User: The target is the bacterial transcriptional regulatory protein YpdB.

Target sequence: MMRCIVVDDDELSRSVIEDLINETDSLELIKSCEDAVEAFKVIKEEHIDLVFLDIEMPKMDGLEMLRTLSPLPQVILVTAHEKYAVESYEYDVTDFLHKPISLARFMKAVDKAYNRFENNRADITSQDKTIFIKADSRLVQINTEDILYIEALGNYMRIFTTGEQKYTILSTMKDIISKLSSDDFVRVHRSFIVRLDKIKTIEDNYIVINNKQINIGKAYKDDLTQKLNLL

Starting minibinder sequence: SKFEELDEAEEKYVRLIREGKITPDELLDALLDIAKKFANDEKLLEEIVMMYFKVFAAGGEQIIYMRGMVKLVIRKIKEALQ

Computed backbone of the complex, before any changes:
């Protein structure tokens, strides 16, 4: 959930953005500000991830003030003039919203900000440690350290985790391999991927992981052996 | 209380907007009536009319601006009552 503020001296535009933020689950509105000085004060005193900033305020020095912050929050500019979209590239802003604001463009800008937000957190927490999967109609985040093994069943993949949780998702072996670290996961069968540090024993023809025996496909045995840390 | 009535009015008009059951013209009339009943502040009435013309009189209907206007006007009325 991104902690955000709105900075706009136009009361109606500010109210519209406030209302949109309050209906968006990924956003938490911390403060609604009339000018950049108030916004700067809030950002110094609170943790803020995202700023909706009106570029057409009488004073442009607010953007310069925001640049002095470390860490710098993401900025979505709000403007009535398309020409500022080109000039804003120098400010490394996340996106623009043209007035009058449309719901579709607002949601696209927020999605862009959220993707950048998650990528920066992944750099801090290692993106190889978590993945999002689509379970039913919602996204579920899984720590890959909790994954024991993955089984392919036709057009579905079953993800088995510690704590006896399992997830069935519509995906392919190719797609799920692409999202997992090859240092941590290995395909051992046409239908199985396992996490290397969860393997208890390896026999000639099968591995044991969490009391489950998984056959080793002949074509996959060499890749498995290469990835083991043998004494 | 007056604040409860204002909260109920806000919920009513947000619902009508969501359901597509109110036009910008009808919303203008409703907000002016509410503002007259509770605050009767001529500056606020002028602001409501100005909002209407800035956004809606040019031929556009925008649901999110209708909702934003309701919420702003209710807030201003509450502030006038304090």
């Amino acid at each position: 959930m991104m902690r955000c503020i709105v900075v706009d001296d136009d009361e109606l535009s500010r109210s519209v953005i406030e209302d949109l933020i309050n209906e968006t689950d990924s956003l938490e509105l911390i403060k609604s500000c009339e000018d950049a000085v108030e916004a700067f004060k809030v950002i110094k005193e609170e943790h803020i991830d995202l700023v909706f900033l009106d570029i057409e305020m009488p004073k442009m020095d607010g953007l310069e003030m925001l640049r002095t912050l470390s860490p710098l929050p993401q900025v979505i500019l709000v403007t009535a003039h398309e020409k500022y979209a080109v000039e804003s590239y120098e400010y490394d802003v996340t996106d623009f919203l043209h007035k009058p604001i449309s719901l579709a463009r607002f949601m696209k800008a927020v999605d862009k900000a959220y993707n950048r937000f998650e990528n920066n957190r992944a750099d801090i927490t290692s993106q190889d440690k978590t993945i999002f999967i689509k379970a039913d109609s919602r996204l579920v985040q899984i720590n890959t350290e909790d994954i024991l093994y993955i089984e392919a069943l036709g057009n579905y993949m079953r993800i088995f985790t510690t704590g006896e949780q399992k997830y069935t998702i519509l995906s392919t072996m190719k797609d799920i391999i692409s999202k997992l670290s090859s240092d941590d996961f290995v395909r051992v069968h046409r239908s199985f991927i396992v996490r290397l540090d969860k393997i208890k024993t390896i026999e000639d023809n099968y591995i044991v992981i969490n009391n489950k025996q998984i056959n080793i496909g002949k074509a996959y045995k060499d890749d498995l052996t290469q990835k083991l840390n043998l004494l | 209380s007056k604040f409860e009535e204002l909260d109920e009015a806000e919920e009513k008009y947000v619902r009508l907007i969501r359901e597509g059951k109110i036009t910008p013209d009808e919303l203008l009339d409703a907000l002016l009536d509410i503002a007259k009943k509770f605050a009767n502040d001529e500056k606020l009435l002028e602001e409501i009319v100005m909002m209407y013309f800035k956004v809606f009189a040019a031929g556009g209907e925008q649901i999110i601006y209708m909702r934003g206007m309701v919420k702003l006007v209710i807030r201003k009325i509450k502030e006038a009552l304090q």

Advisor: Every structure and binding outcome here is a prediction from modeled complexes, not a measurement.

User: Does p.Ile64Phe hurt the binder's binding?

Advisor: Yes, it is predicted to hurt, so the starting design remains the current lead. Ile64, on the binder's fourth helix, nestles against the target's Val16, Leu20, Ile101 and Ser102, a largely hydrophobic patch. With phenylalanine, the candidate cannot be placed reliably on the target. The ring is hydrophobic too, but may be too bulky or flat for this spot.

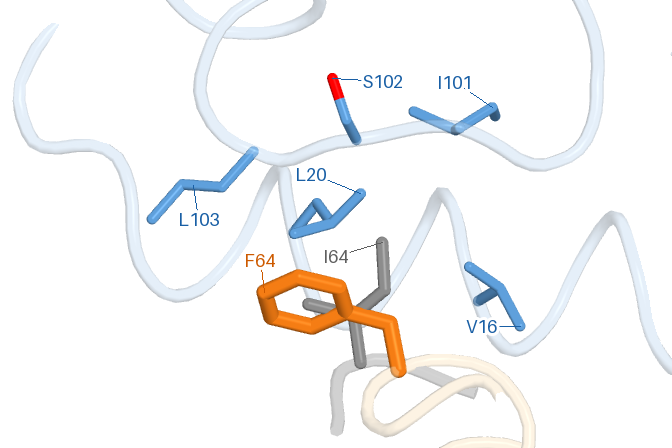
Close-up of p.Ile64Phe near target Val16, Leu20, Ile101 and Ser102, with the old side chain gray, the new one orange and target residues blue. The close-ups each come from a single predicted structure, whose polar contacts are dashed; the text follows the consensus of the predictions, so the two can differ.

User: What is the net effect on binding when the current lead is altered to give p.Glu46Lys/p.Met51Tyr?

Advisor: A large predicted gain, and this candidate becomes the current lead. Both positions lie on the binder's third helix. Tyr51 keeps methionine's contact with target Leu12 and adds a hydrogen bond to target Glu11, as suits a ring tipped with a hydroxyl. Binder Glu61, in a loop, also comes to rest against target Ile101 and Ser102. Position 46 has no lasting contact before or after. Tyrosine offers the more visible explanation, but the two changes come together, so neither can claim the credit.

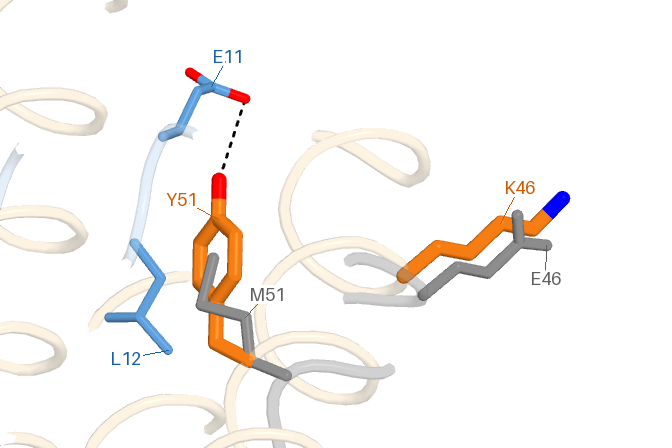
Close-up of p.Glu46Lys/p.Met51Tyr with target Glu11 and Leu12.

User: Does the p.Lys54Gln/p.Ile64Thr candidate hold onto the target as well as the current lead?

Advisor: No, it is predicted to hold on less well and is set aside. On the binder's third helix, Gln54 replaces lysine's salt bridge to target Asp10 with a hydrogen bond, while still touching target Leu12. The smaller, more polar Thr64 keeps target Leu20 but loses Val16 and Ile101. This pairing alone cannot show which change is costly.

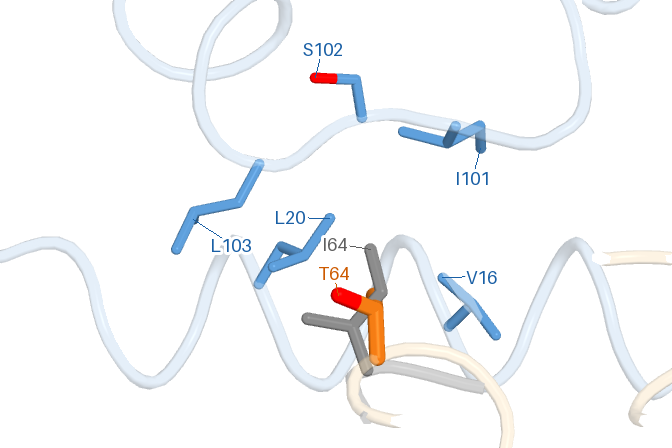
Close-up of p.Ile64Thr with target Val16, Leu20 and Ile101.

User: Hypothetically, would p.Glu61Arg/p.Tyr65Met make this binder worse or better at binding?

Advisor: Much worse by prediction, so the current lead stands. Tyr65, on the binder's fourth helix, lies against target Leu12, Val16, Pro100 and Ile101, and hydrogen bonds to the backbone of Ile101. Methionine has neither the ring nor the hydroxyl, while Arg61 reverses the charge beside target Ile101 and Ser102. No dependable binding arrangement emerges, and either change could be responsible.

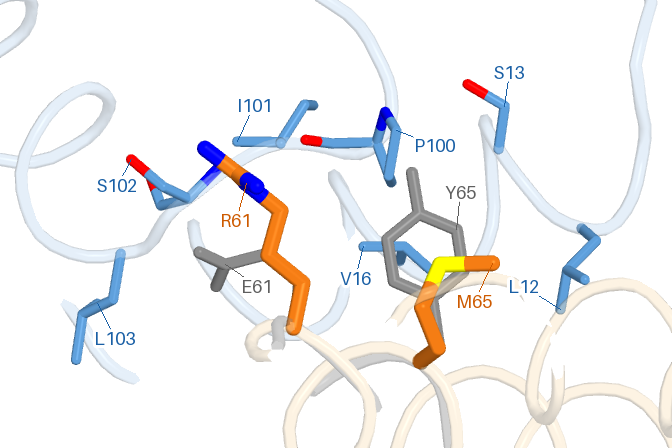
Close-up of p.Glu61Arg/p.Tyr65Met with target Leu12, Val16, Pro100, Ile101 and Ser102.

User: Is p.Ile64Thr alone an improvement or a regression over the current lead?

Advisor: A predicted regression, and it is not kept. Again Thr64 touches target Leu20 but gives up Val16 and Ile101. Threonine branches like isoleucine, but is shorter and carries a hydroxyl. Together with the phenylalanine result, this suggests that the patch needs both hydrophobic character and a close match in size.

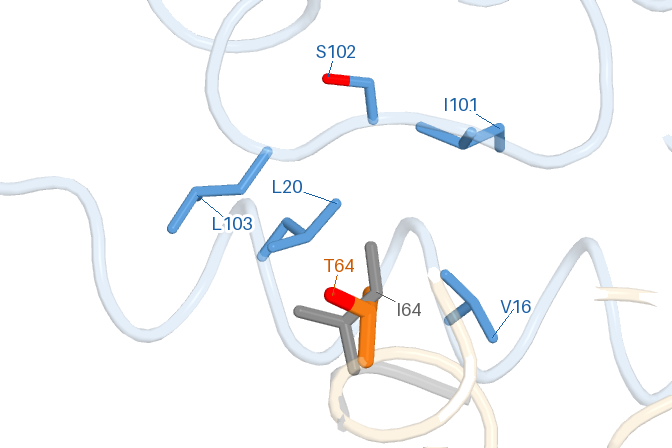
Close-up of p.Ile64Thr with target Val16, Leu20 and Ile101.

User: Were the binder to carry only p.Lys54Gln, how would it fare against the current lead?

Advisor: Likely on par in predicted binding, so the current lead keeps Lys54. Glutamine still reaches target Leu12, and its hydrogen bond to target Asp10 seems an adequate substitute for the salt bridge. That points to Thr64 as the cause of the earlier pair's loss.

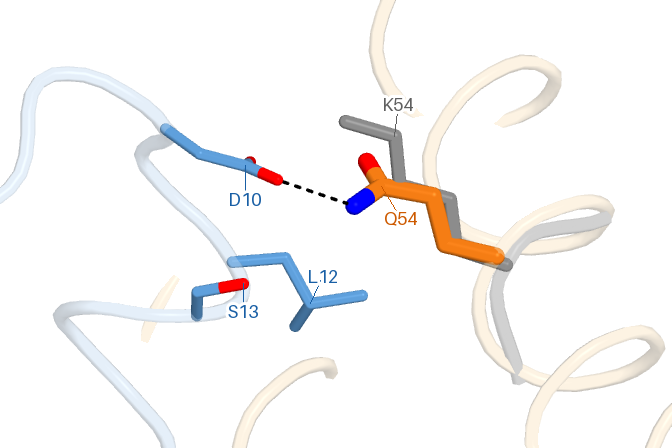
Close-up of p.Lys54Gln with target Asp10, Leu12 and Ser13.

User: Does p.Ala58Thr/p.Arg67His hurt binding?

Advisor: Yes, modeled binding suffers, and both changes are dropped. On the binder's third helix, Ala58 only grazes target Pro100, whereas threonine presses against it. On the fourth, Arg67 forms a salt bridge with target Asp19; the shorter, mostly neutral histidine touches that residue and hydrogen bonds instead.

Binder Gly68 gains a backbone hydrogen bond to Asp19, but binder Tyr51 loses its bond to target Glu11, Ile64 loses target Val16, and Lys71 no longer lies against Asp19. The binder may be sitting differently, through either change or both.

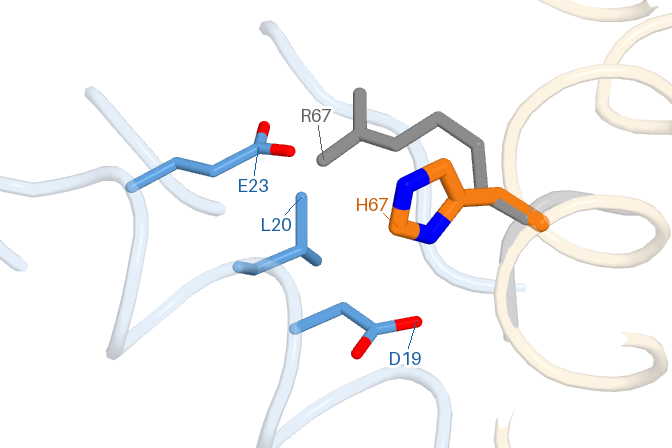
Close-up of p.Arg67His with target Asp19, Leu20 and Glu23.

User: What is the net effect of p.Glu47Pro/p.Val55Ile?

Advisor: A net loss in predicted binding, leaving the current lead in place. Both positions are on the binder's third helix. Pro47 removes a negative charge close to target Glu11, which in principle should help, but makes no lasting contact. Ile55 loses valine's faint touch on target Leu12. These contacts explain little. Proline may disturb the helix, though its effect is not isolated.

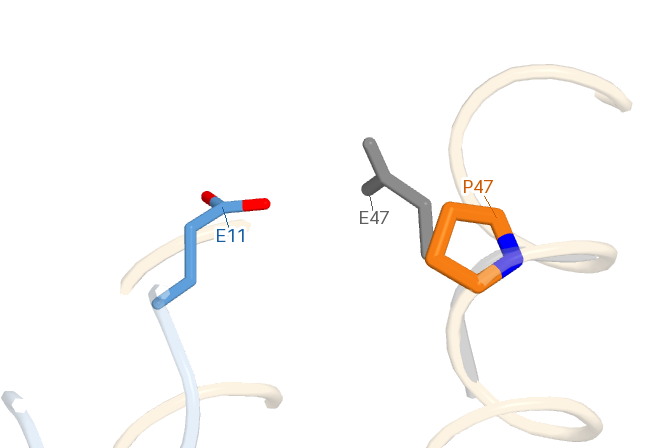
Close-up of p.Glu47Pro with target Glu11.

User: Does p.Glu61Ser/p.Leu72Phe hold onto the target as well as before?

Advisor: No, its predicted hold is far weaker, and it is discarded. Leu72, on the binder's fourth helix, rests against target Glu11 and Leu12, where a larger ring might crowd the interface. Serine might be too short to retain binder Glu61's contacts with target Ile101 and Ser102. The modeled complex is too uncertain to check either idea.

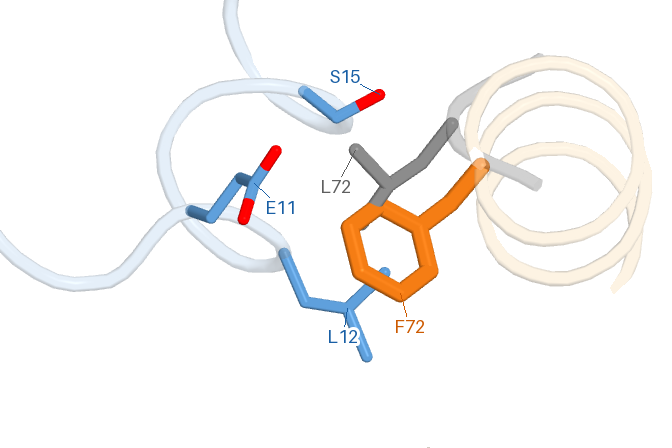
Close-up of p.Leu72Phe with target Glu11, Leu12 and Ser15.

User: Would p.Ala58Arg make the binder worse or better?

Advisor: Much worse in the prediction, so Ala58 stays. Arginine makes fuller contact with target Pro100, but binder Tyr51 loses its hydrogen bond to target Glu11, and binder Glu61 leaves target Ile101. The Thr58 candidate also gains at Pro100 while losing that hydrogen bond, so extra bulk here may nudge the binder away from more useful contacts.

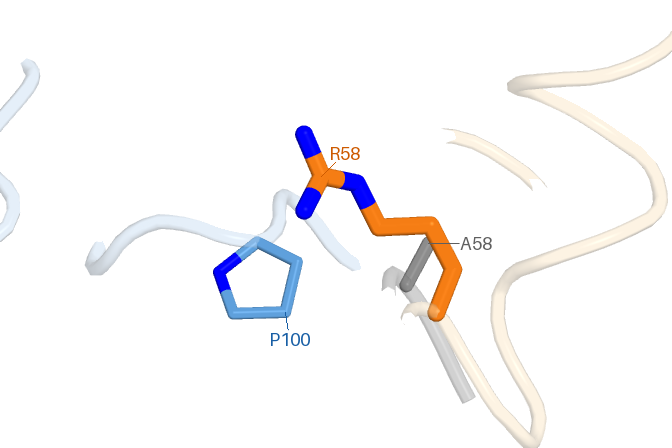
Close-up of p.Ala58Arg with target Pro100.

User: Is p.Lys37Glu an improvement or a regression?

Advisor: A predicted improvement, making this the current lead. Position 37 is on the binder's second helix, and neither lysine nor glutamate keeps in touch with the target. The contacts do not explain the gain, though the charge reversal could act within the binder itself.

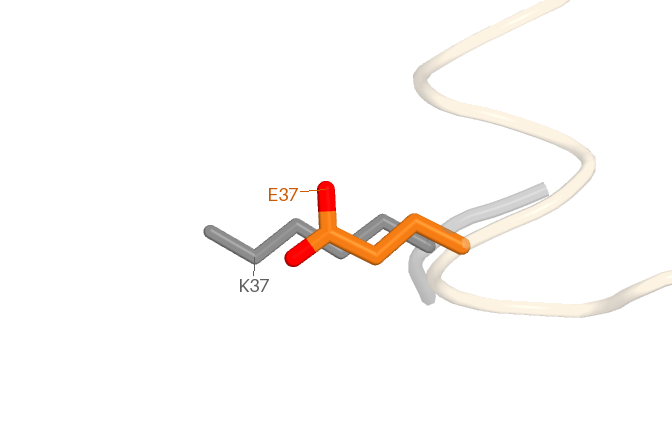
Close-up of p.Lys37Glu, with no target residue near enough to draw.

User: Were the binder to carry p.Glu61His/p.Tyr65Leu, how would it fare?

Advisor: Likely far worse in predicted binding than the current lead, which is retained. The candidate finds no trustworthy placement. Leucine is hydrophobic, but lacks Tyr65's broad ring and cannot reproduce its hydrogen bond to the backbone of target Ile101. This echoes the methionine candidate. However, binder Glu61 is replaced in both, so tyrosine's importance remains an inference.

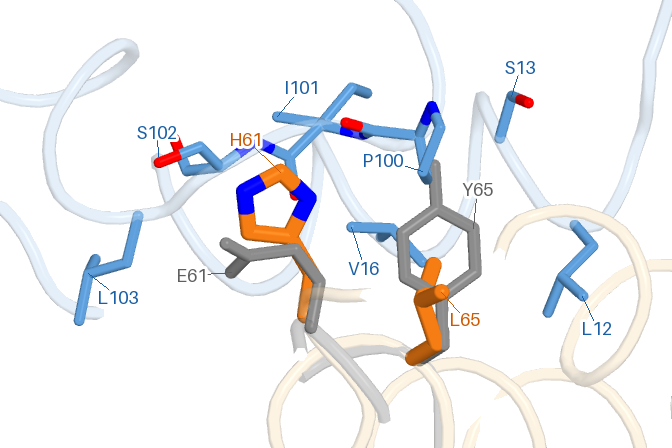
Close-up of p.Glu61His/p.Tyr65Leu laid onto the earlier design's pose, with target Leu12, Val16, Pro100, Ile101 and Ser102.

User: Does p.Glu47Arg/p.Arg75Pro hurt binding?

Advisor: Yes, the predicted damage is large, and neither change is kept. Arg47 could in principle turn repulsion from target Glu11 into attraction. Pro75, however, removes the arginine that forms a salt bridge with target Glu18, and puts a helix breaker into the binder's fourth helix. Proline is the natural suspect, but with paired changes and no reliable complex, Arg47 cannot be judged separately.

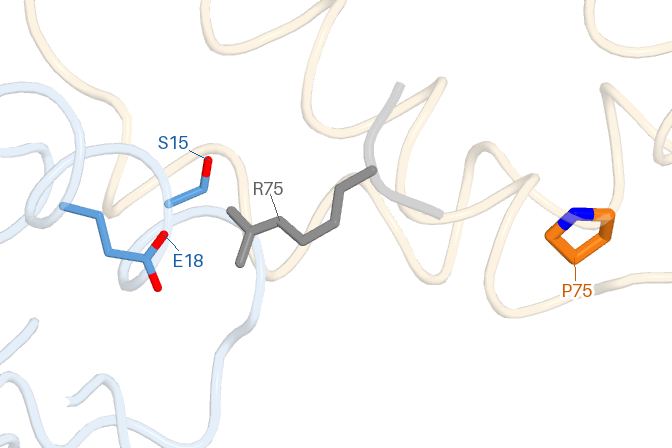
Close-up of p.Arg75Pro laid onto the earlier design's pose, with target Ser15 and Glu18.

User: What is the net effect of p.Asp29Lys/p.Lys54Gln?

Advisor: A net gain in predicted binding, and both changes enter the current lead. Gln54 again hydrogen bonds to target Asp10 in place of the salt bridge and stays against target Leu12. Position 29, on the binder's second helix, has no regular target contact either way, and binder Arg67 loses a salt bridge to target Glu23. None of this explains a gain. Gln54 alone makes little difference on an earlier lead, which hints at Lys29, but the pair may also work together.

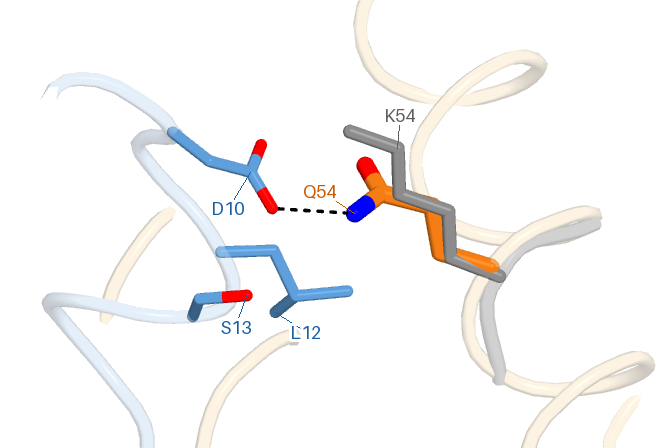
Close-up of p.Lys54Gln with target Asp10, Leu12 and Ser13.

User: With p.Ile64Thr, does this current lead hold onto the target as well as before?

Advisor: No, it is predicted to hold on far less well, so Ile64 stays. Threonine keeps target Leu20 but loses Val16, and binder Tyr51's hydrogen bond to target Glu11 disappears. Binder Glu61 picks up target Pro100, Arg67 regains target Glu23, and Leu72 touches target Ser15, yet these apparently cannot make up for the losses.

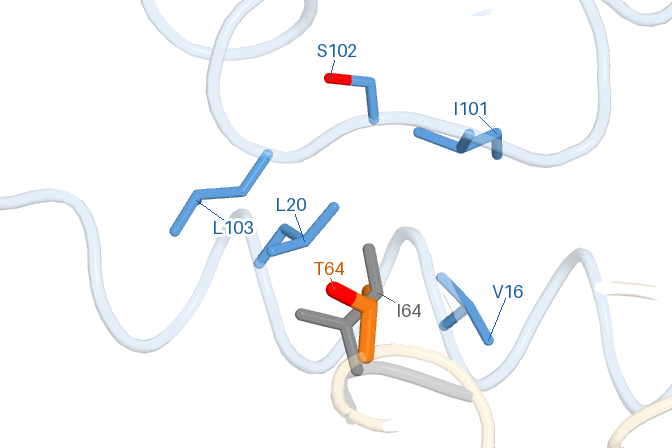
Close-up of p.Ile64Thr with target Val16, Leu20 and Ile101.

User: Which design is best overall, and what does this target want from a binder?

Advisor: The best carries p.Asp29Lys/p.Lys37Glu/p.Glu46Lys/p.Met51Tyr/p.Lys54Gln. It is predicted to bind far better than the start, with a confidently modeled interface.

Final sequence: SKFEELDEAEEKYVRLIREGKITPDELLKALLDIAKEFANDEKLLKEIVMYYFQVFAAGGEQIIYMRGMVKLVIRKIKEALQ

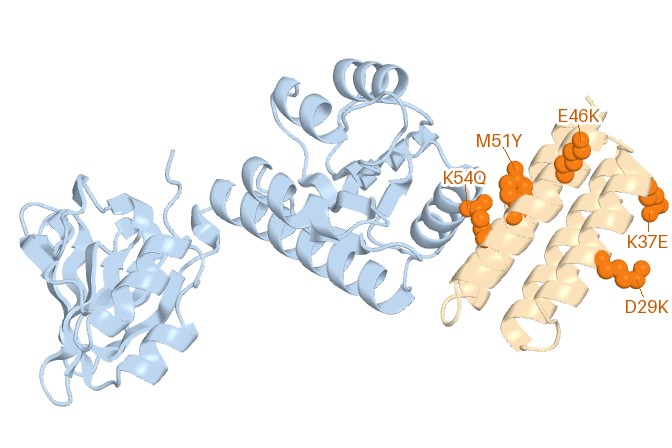
The whole final complex, with the target pale blue, the binder pale orange and side chains that differ from the start as orange spheres.

The predictions favor a closely fitted hydrophobic center. The clearest case is binder Ile64 against target Val16 and Leu20, where both a larger ring and a smaller polar side chain do worse. Beside it, Tyr65 covers target Leu12, Val16, Pro100 and Ile101 and bonds to the Ile101 backbone. Binder Glu61 meets target Ile101 and Ser102, and Leu72 meets target Glu11 and Leu12. Positions 61, 65 and 72 look worth preserving, although the evidence comes only from paired changes.

Around that center, the favored design answers the target's acidic residues with hydrogen bond donors and positive charges. Binder Tyr51 and Lys76 engage target Glu11, Arg67 and Lys71 engage Asp19, and Arg75 engages Glu18. Either lysine or glutamine at binder position 54 serves target Asp10. Binder Gly68 adds a backbone hydrogen bond to target Ser15.

The predictions argue against enlarging Ala58, replacing Ile64 with phenylalanine or threonine and, less directly, putting proline into the contacting helices. They also favor keeping Lys29, Glu37 and Lys46, which arrive in improved candidates but have no visible role at the interface.